The target was the beta subunit of an aromatic-ring-hydroxylating dioxygenase from Acidianus, and the binder was a 72-residue helical minibinder.

Target sequence: MQSLENIEMYLNYDKNEVSENEYIKIVRFLNREAELLEYHNYIDWLDLLHPDMEYIVLVRELKDKKDKSMSNGLVIYDKINTIKIKIDRLNSNDAWSDNPPSVSKYLITNTLAYNFLDYYLARSNVLFIKYRSTDLMYLSYKRVDIISKNMKLVKRIVLPDVHSINLQDLTYFL

Starting binder: GAEEYFRVWEEVGDIVAEAVQRGERIDIEAILALIRPSDLRAALLRALLLQFGDFLSPEDREAARRELRELQ

The predicted pose of the binder on its target:
Amino acid sequence: MQSLENIEMYLNYDKNEVSENEYIKIVRFLNREAELLEYHNYIDWLDLLHPDMEYIVLVRELKDKKDKSMSNGLVIYDKINTIKIKIDRLNSNDAWSDNPPSVSKYLITNTLAYNFLDYYLARSNVLFIKYRSTDLMYLSYKRVDIISKNMKLVKRIVLPDVHSINLQDLTYFL
Amino acid sequence: GAEEYFRVWEEVGDIVAEAVQRGERIDIEAILALIRPSDLRAALLRALLLQFGDFLSPEDREAARRELRELQ
Repeated sequence: MQSLENIEMYLNYDKNEVSENEYIKIVRFLNREAELLEYHNYIDWLDLLHPDMEYIVLVRELKDKKDKSMSNGLVIYDKINTIKIKIDRLNSNDAWSDNPPSVSKYLITNTLAYNFLDYYLARSNVLFIKYRSTDLMYLSYKRVDIISKNMKLVKRIVLPDVHSINLQDLTYFL
Repeated sequence: GAEEYFRVWEEVGDIVAEAVQRGERIDIEAILALIRPSDLRAALLRALLLQFGDFLSPEDREAARRELRELQ
């Protein structure tokens, strides 16, 4: 896996800012993509993904000598086929057919966008909120999106701000 | 470290995705054989159960849970 060294580069990339018109196009794409996830429209969401899509979630490792049960960081690395089976699972869940949908929101803020090789690189802060009845979950994270010039998501890197993460938070696409 | 986790998880994901796409039972023994040698096997077992548990039979979920319990 070569992407850990590349991940640091993506997180710190700051060259060749996009034009104002490109910036608006990128932000509109990210907002529309998030709306599809909020409404659980995974079929249309999948159409926004490049066939070479890589979805990566990195959790920072905690060094806490007082809590022996703390795990090393959990990472997700999903390619398009794994994403598809997770979508199939989400679509086959009877909760959508028999219950009101849970409320999900993606608050995407502080986006900076750059020309990166033949792609766009967008870096954002995101607050993901999900609640159902009386349960509330939220997760803030840094996110890097590599987007093709024809507006397909090629890579998403998620870096949660917490040092320890609830694994249930990782069952959703972030 | 993290590179080992990524490598093993990608292989696990491939096994799961191929079986699900073919309508076949997931080869849990192949998955566990990939996980057992890893220094990160507890994290991989937890991820397996959380991310793919609904695709496993009850017996296969219990096999993975048993291995996780023996590590803790």

The site centred on a target strand running from Leu74 to Asp78 and the following helix, which presented Asn81, Thr82, Ile85, Lys86 and Arg89. The target's N-terminus, the stretch around Met70, and Leu167 completed it. Binder helix 1 initially lay across the N-terminus, strand and helix, while binder helix 3 reached Ile76, the same helix and Leu167. All structures and changes in binding described here were computed, and none was checked by measurement.

## Variant 1: Val20Lys + Asp54Asn

Val20Lys + Asp54Asn lowered predicted affinity relative to the starting design. Binder Val20, in helix 1, had rested on target Ile85, and Asp54, in helix 3, had grazed target Arg89. The variant could not be placed reliably. Putting a charge beside a hydrocarbon side chain and removing one near an arginine could each have been costly.

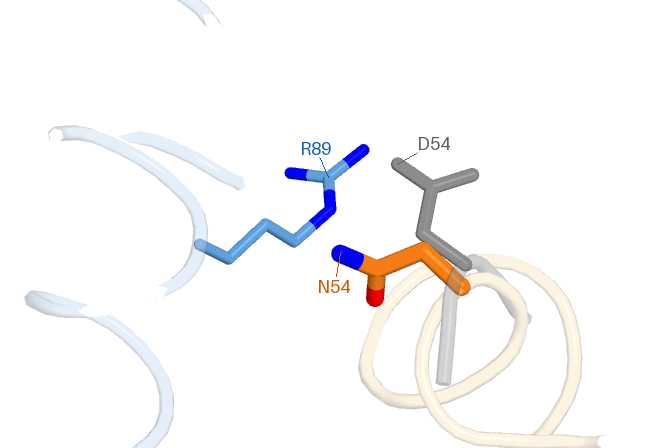
Asp54Asn near target Arg89, with the old side chain in gray, the new one in orange and the target in blue. Only one of the repeated predictions is pictured each time, with dashes for its possible hydrogen bonds; the description keeps to bonds found in a majority of the models.

## Variant 2: Leu50Met

Leu50Met was predicted to be harmless but no improvement, so the start remained the current lead. In binder helix 3, leucine had packed against target Leu167 and Gln168. Methionine kept only Leu167, apparently an adequate hydrophobic substitute in this background.

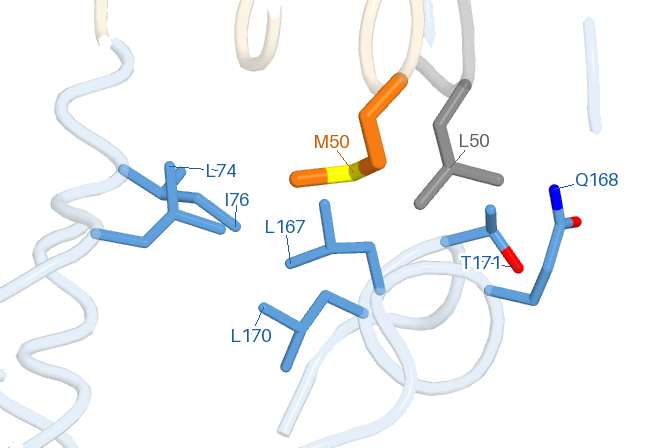
Leu50Met among target Leu74, Ile76, Leu167 and Gln168.

## Variant 3: Val16Gln

The calculation disfavored Val16Gln. Binder Val16, in helix 1, had only brushed target Ile85, and with glutamine the binding mode became uncertain. A polar amide may have been a poor neighbour for that isoleucine, or for the binder's own core.

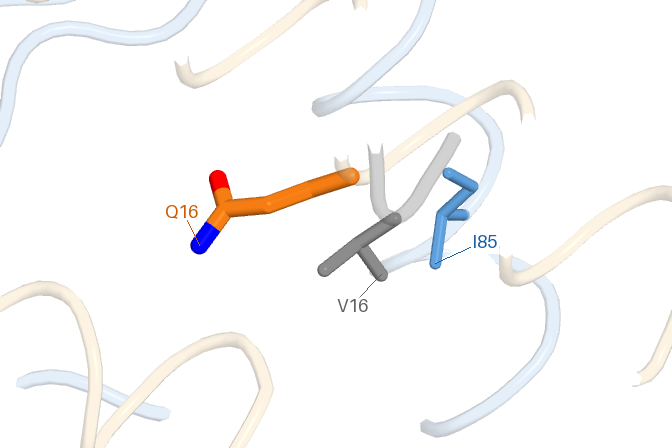
Val16Gln beside target Ile85.

## Variant 4: Val16Ile

Val16Ile left predicted affinity about the same and was not kept. Like valine, isoleucine made only glancing contact with target Ile85. Together with the glutamine result, this suggested that the position preferred a nonpolar side chain but gained nothing from a little extra bulk.

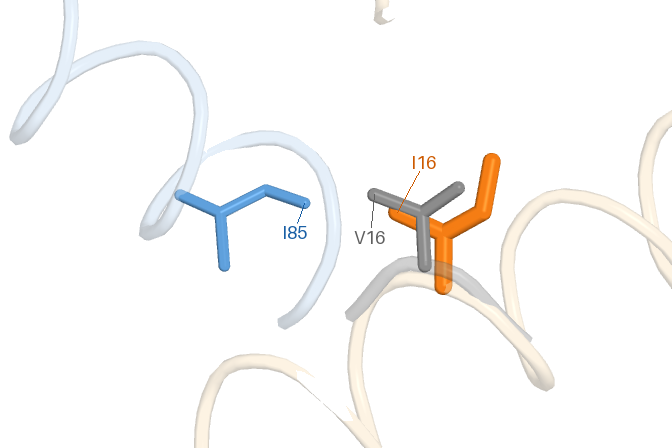
Val16Ile beside target Ile85.

## Variant 5: Ala2Thr + Leu50Gln

With Ala2Thr + Leu50Gln, predicted affinity was higher, and this variant became the current lead. At the start of binder helix 1, alanine had touched target Leu4, whereas threonine found no consistent partner. Binder Gln50 gave up the contact with target Gln168 but still packed against Leu167 and added a hydrogen bond to its backbone. That bond was a plausible source of the gain, although the two mutations arrived together.

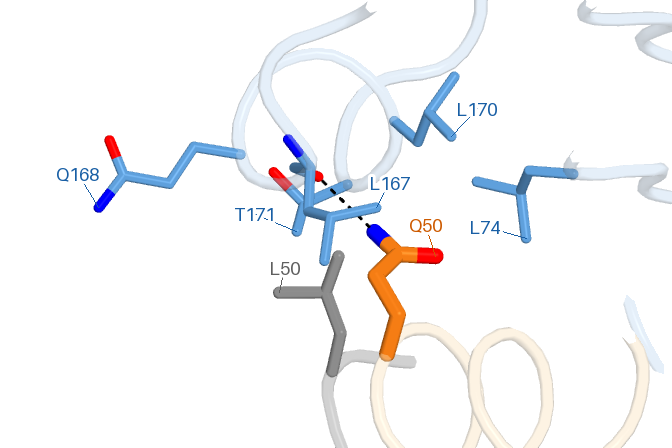
Leu50Gln with target Leu74, Leu167 and Gln168.

## Variant 6: Tyr5Trp

Tyr5Trp made no appreciable difference in the calculation and was set aside. Binder Tyr5, in helix 1, had packed against target Val75 and hydrogen-bonded to its backbone. Tryptophan kept only the packing, while binder Gln51 picked up a bond to that backbone, perhaps evening the balance.

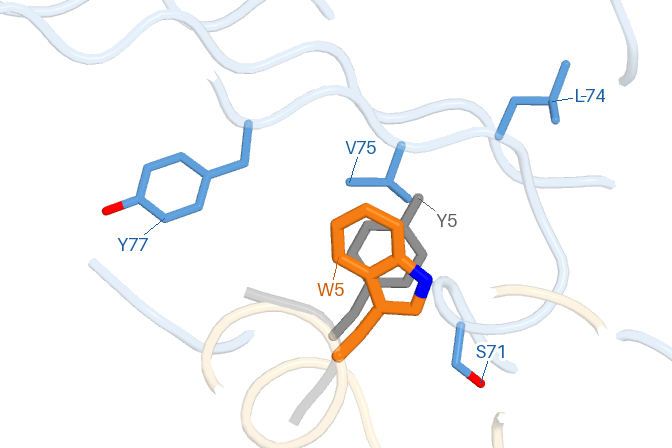
Tyr5Trp with target Ser71, Leu74, Val75 and Tyr77.

## Variant 7: Gln50Met

Gln50Met was predicted to be very harmful. Methionine could not reproduce the glutamine's hydrogen bond to the backbone of target Leu167, and no dependable complex emerged. Methionine had been tolerated when binder position 2 was alanine, so I inferred that the current lead relied on Gln50 in a way the start had not relied on leucine.

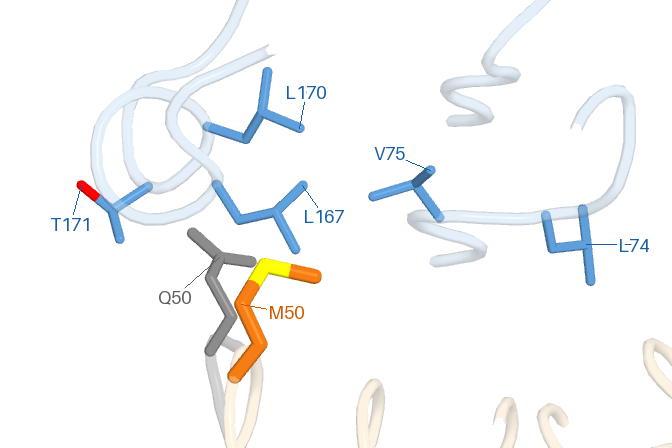
Gln50Met with target Leu74, Val75 and Leu167.

## Variant 8: Asp54Tyr

Predicted affinity was much lower with Asp54Tyr. Binder Asp54 had lain against target Arg89, and the tyrosine variant had no well-defined position on the target. Replacing a small carboxylate with a large neutral ring probably sacrificed electrostatic attraction and may also have crowded the arginine.

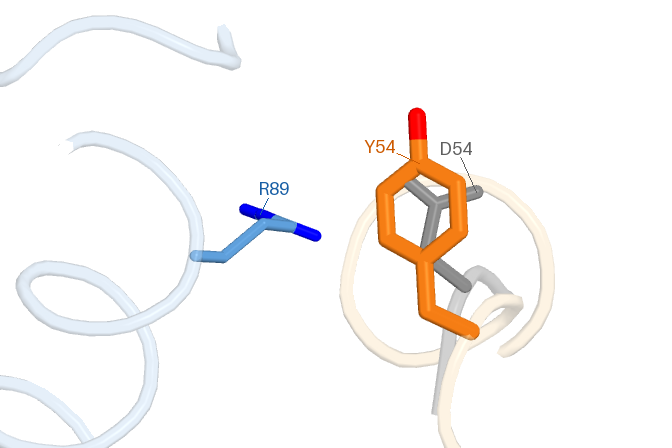
Asp54Tyr near target Arg89, with the variant laid onto the earlier design's pose.

## Variant 9: Val20Leu + Ala42Thr

Val20Leu + Ala42Thr was strongly disfavored by the calculation. Binder Val20 had packed against target Ile85, while Ala42, in helix 3, had no regular target contact. The variant's placement was unreliable. Leucine may have fitted Ile85 badly, or the beta-branched threonine may have disturbed its helix, but the pair could not separate these possibilities.

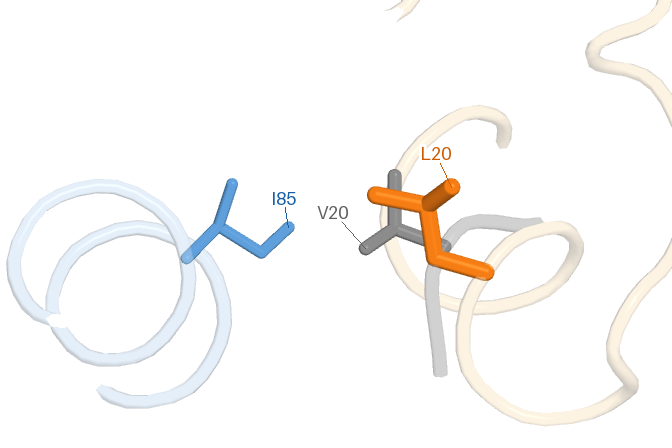
Val20Leu beside target Ile85.

## Variant 10: Phe52Tyr

Phe52Tyr gave much higher predicted affinity and was carried into the current lead. In binder helix 3, phenylalanine had packed against target Thr82, whereas tyrosine only skimmed Asp78, Thr82, Ile85 and Lys86. Elsewhere, binder Asp14 gained a hydrogen bond to target Asn81, binder Arg46 met target Asn72, and binder Glu10 left target Tyr77.

The hydroxyl may have suited this fairly polar neighbourhood and let the helices settle differently. The tyrosine's own light contacts did not explain so large a gain.

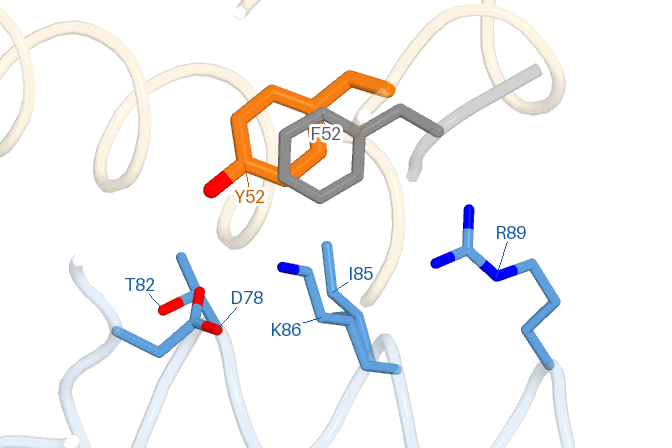
Phe52Tyr among target Asp78, Thr82, Ile85, Lys86 and Arg89.

## Variant 11: Asp54Pro

Asp54Pro sharply lowered predicted affinity. Proline packed against target Arg89, which the aspartate had only grazed in this lead. Binder Phe6 and Glu10 gained packing on target Ile56 and Tyr77, respectively, and binder Gln50 regained its bond to the Leu167 backbone, but the bond from binder Asp14 to target Asn81 disappeared. As with tyrosine, losing the negative charge was a likely cost, and proline may also have strained helix 3.

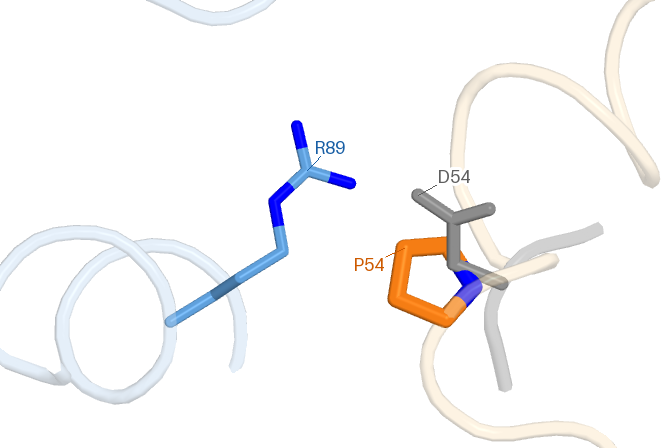
Asp54Pro beside target Arg89.

## Variant 12: Phe55Tyr

The calculation strongly disfavored Phe55Tyr. Binder Phe55, in helix 3, had packed against target Ile85 and Arg89. Tyrosine kept both and added a hydrogen bond to the Ile85 backbone, while binder Glu10 returned to target Tyr77. These contacts did not account for the loss, though the hydroxyl might have cost more to strip of water than its bond repaid.

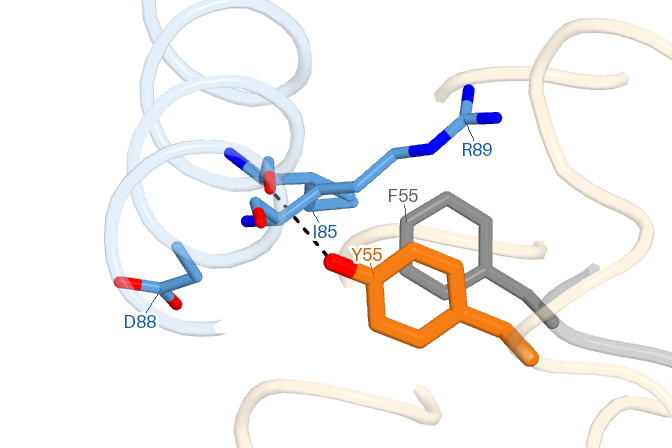
Phe55Tyr with target Ile85, Asp88 and Arg89.

## Variant 13: Gln51Ala + Gln72Phe

For Gln51Ala + Gln72Phe, predicted affinity was far lower, and the docking became doubtful. Binder Gln51, in helix 3, had packed against target Ile76, hydrogen-bonded to the Val75 backbone and to Lys86, and bonded to Arg89 through its own backbone. The binder's terminal Gln72 had no lasting target contact. Removing the side chain that bridged the target's strand and helix was the likelier cause, though it was not tested alone.

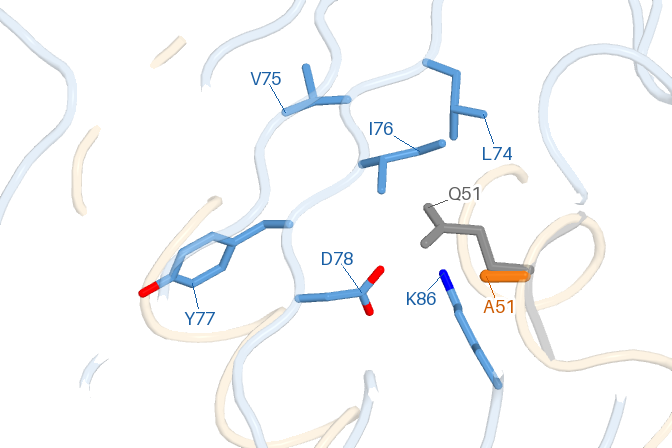
Gln51Ala near target Val75, Ile76 and Lys86, with the variant laid onto the earlier design's pose.

## Variant 14: Arg22Ala

Arg22Ala was predicted to be harmful. Neither side chain at this position in binder helix 1 made a persistent target contact, so the interface offered no explanation. The arginine may have supported the binder's own fold or charge balance.

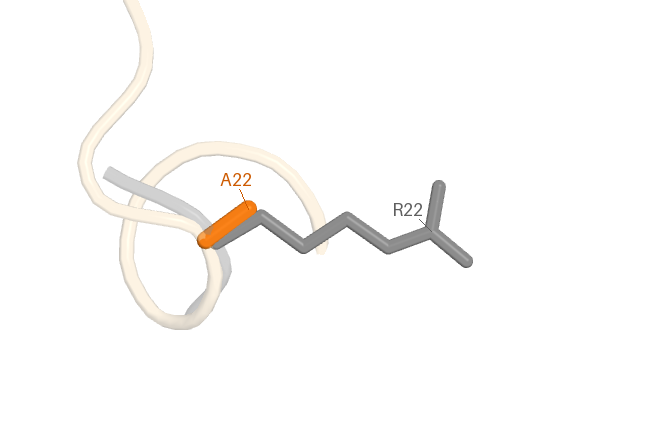
Arg22Ala, with no target residue close enough to be drawn.

## Variant 15: Gln50Phe + Phe55Asp

Gln50Phe + Phe55Asp lowered predicted affinity greatly and yielded no trustworthy arrangement. In this lead, binder Gln50 had packed against target Leu62 and Leu74, and binder Phe55 against target Ile85 and Arg89. Either a bulky ring at 50 or the loss of the hydrophobic ring at 55 could have been responsible.

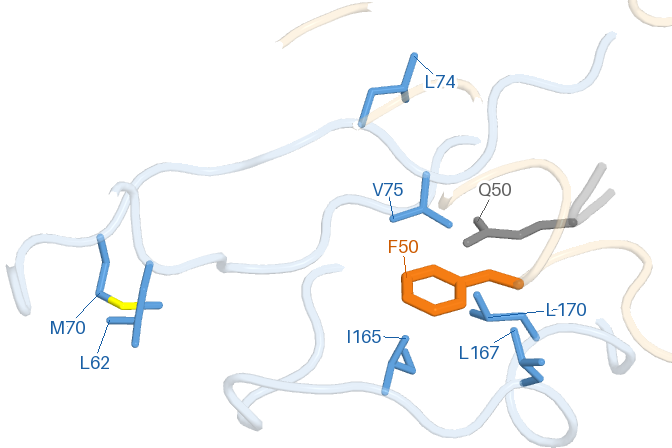
Gln50Phe with target Leu62, Leu74 and Leu167.

## Variant 16: Leu40Tyr

Leu40Tyr was predicted to be helpful and joined the current lead. Leucine, in the binder loop before helix 3, had made no steady target contact. Tyrosine reached target Met70, while binder Arg46 lost its packing on target Asn72. Aromatic rings pair well with methionine, so the longer side chain may have usefully extended the interface.

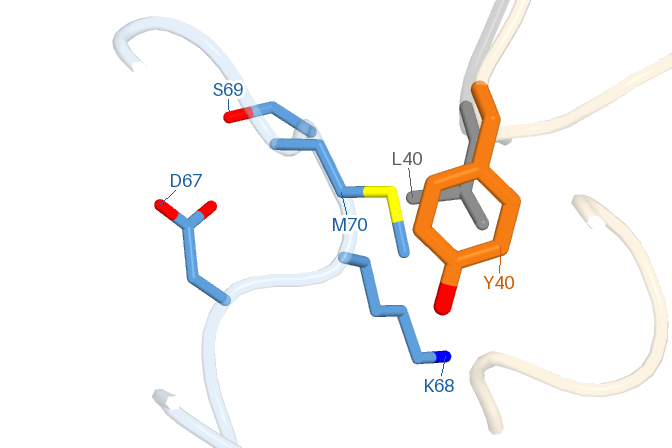
Leu40Tyr beside target Asp67, Lys68, Ser69 and Met70.

## Variant 17: Tyr5Trp

In this background Tyr5Trp was favored by the calculation, and the current lead took it on. Binder Tyr5 had by now been packing against target Met70 and Val75 without its earlier hydrogen bond. Tryptophan kept both contacts and extended to Tyr77. The same mutation had been neutral before Tyr52 and Tyr40 were introduced, perhaps because it then gave up a bond without reaching new surface.

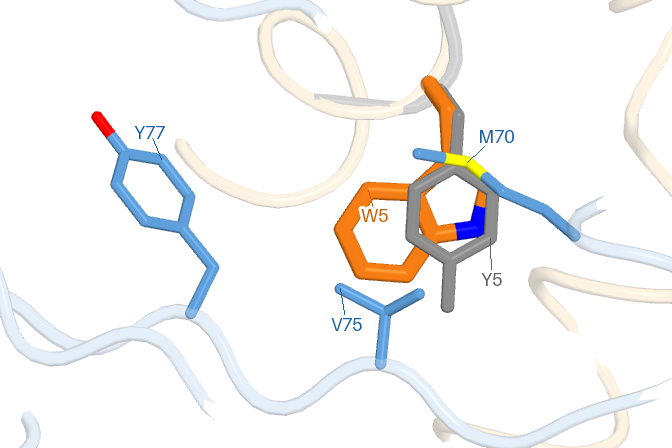
Tyr5Trp with target Met70, Val75 and Tyr77.

## Variant 18: Glu3Tyr + Gln50Tyr

Glu3Tyr + Gln50Tyr was predicted to be very harmful. In binder helix 1, Glu3 had packed against target Met1, which tyrosine scarcely reached. Binder Tyr50 kept the packing on target Leu167, added Leu170, and hydrogen-bonded to the backbones of Leu167 and Gln168.

The whole binder shifted, however. Its Glu10, Asp14 and Tyr52 gained contacts with target Tyr77, Lys79 and Thr82, respectively, but its Thr2 lost the bond to the target Leu4 backbone, and both Thr2 and Trp5 left target Met70. Loosening the start of helix 1 may have outweighed the gains, though neither mutation could be blamed alone.

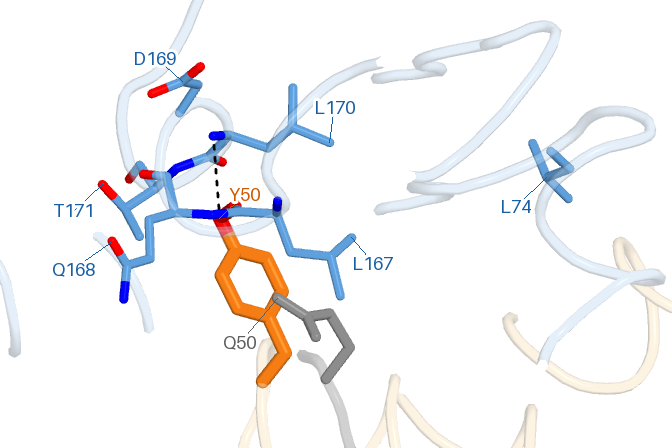
Gln50Tyr with target Leu167, Gln168 and Leu170.

## The final design and the target's preferences

The best design was variant 17, carrying Ala2Thr + Tyr5Trp + Leu40Tyr + Leu50Gln + Phe52Tyr. Its predicted affinity was much higher than that of the start, and its interface was modelled with confidence.

Final binder: GTEEWFRVWEEVGDIVAEAVQRGERIDIEAILALIRPSDYRAALLRALLQQYGDFLSPEDREAARRELRELQ

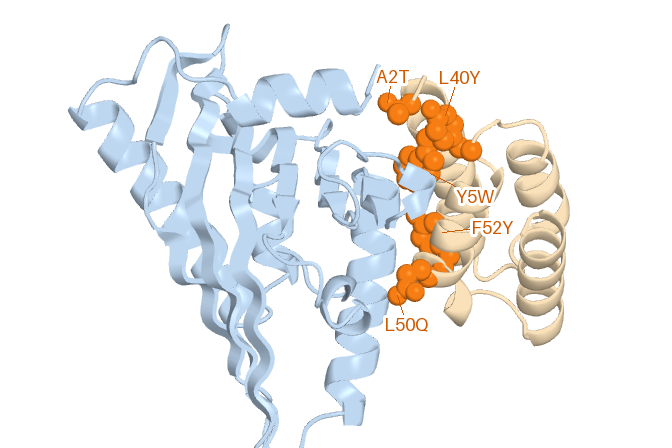
The final complex, with the target in pale blue, the binder in pale orange and the side chains that differ from the start as orange spheres.

In binder helix 1, the predictions favored aromatic cover for target Met70, Val75 and Tyr77, supplied by Trp5 together with the unvaried Phe6 and Trp9. Binder Thr2 bonded to the target Leu4 backbone, Glu10 formed a salt bridge with target Lys79, and Asp14 bonded to target Asn81. Modest nonpolar side chains at binder positions 16, 17 and 20 appeared to suit target Ile85.

In helix 3, the predictions favored Gln50 beside target Leu167, Gln51 between the target's strand and helix, Asp54 in a salt bridge with target Arg89, and Phe55 over target Ile85 and Arg89. Tyrosine was also preferred at binder positions 40 and 52, although neither made a steady contact in the final model.

The calculations argued against glutamine at binder position 16, replacing Arg22 with alanine, giving up Asp54, and adding a hydroxyl to Phe55. Variants that changed Val20, truncated Gln51 or put a ring at 50 were also disfavored, though each carried a second mutation. An added hydrogen bond was not enough on its own: the predictions favored side chains that fitted without unsettling the rest of the interface.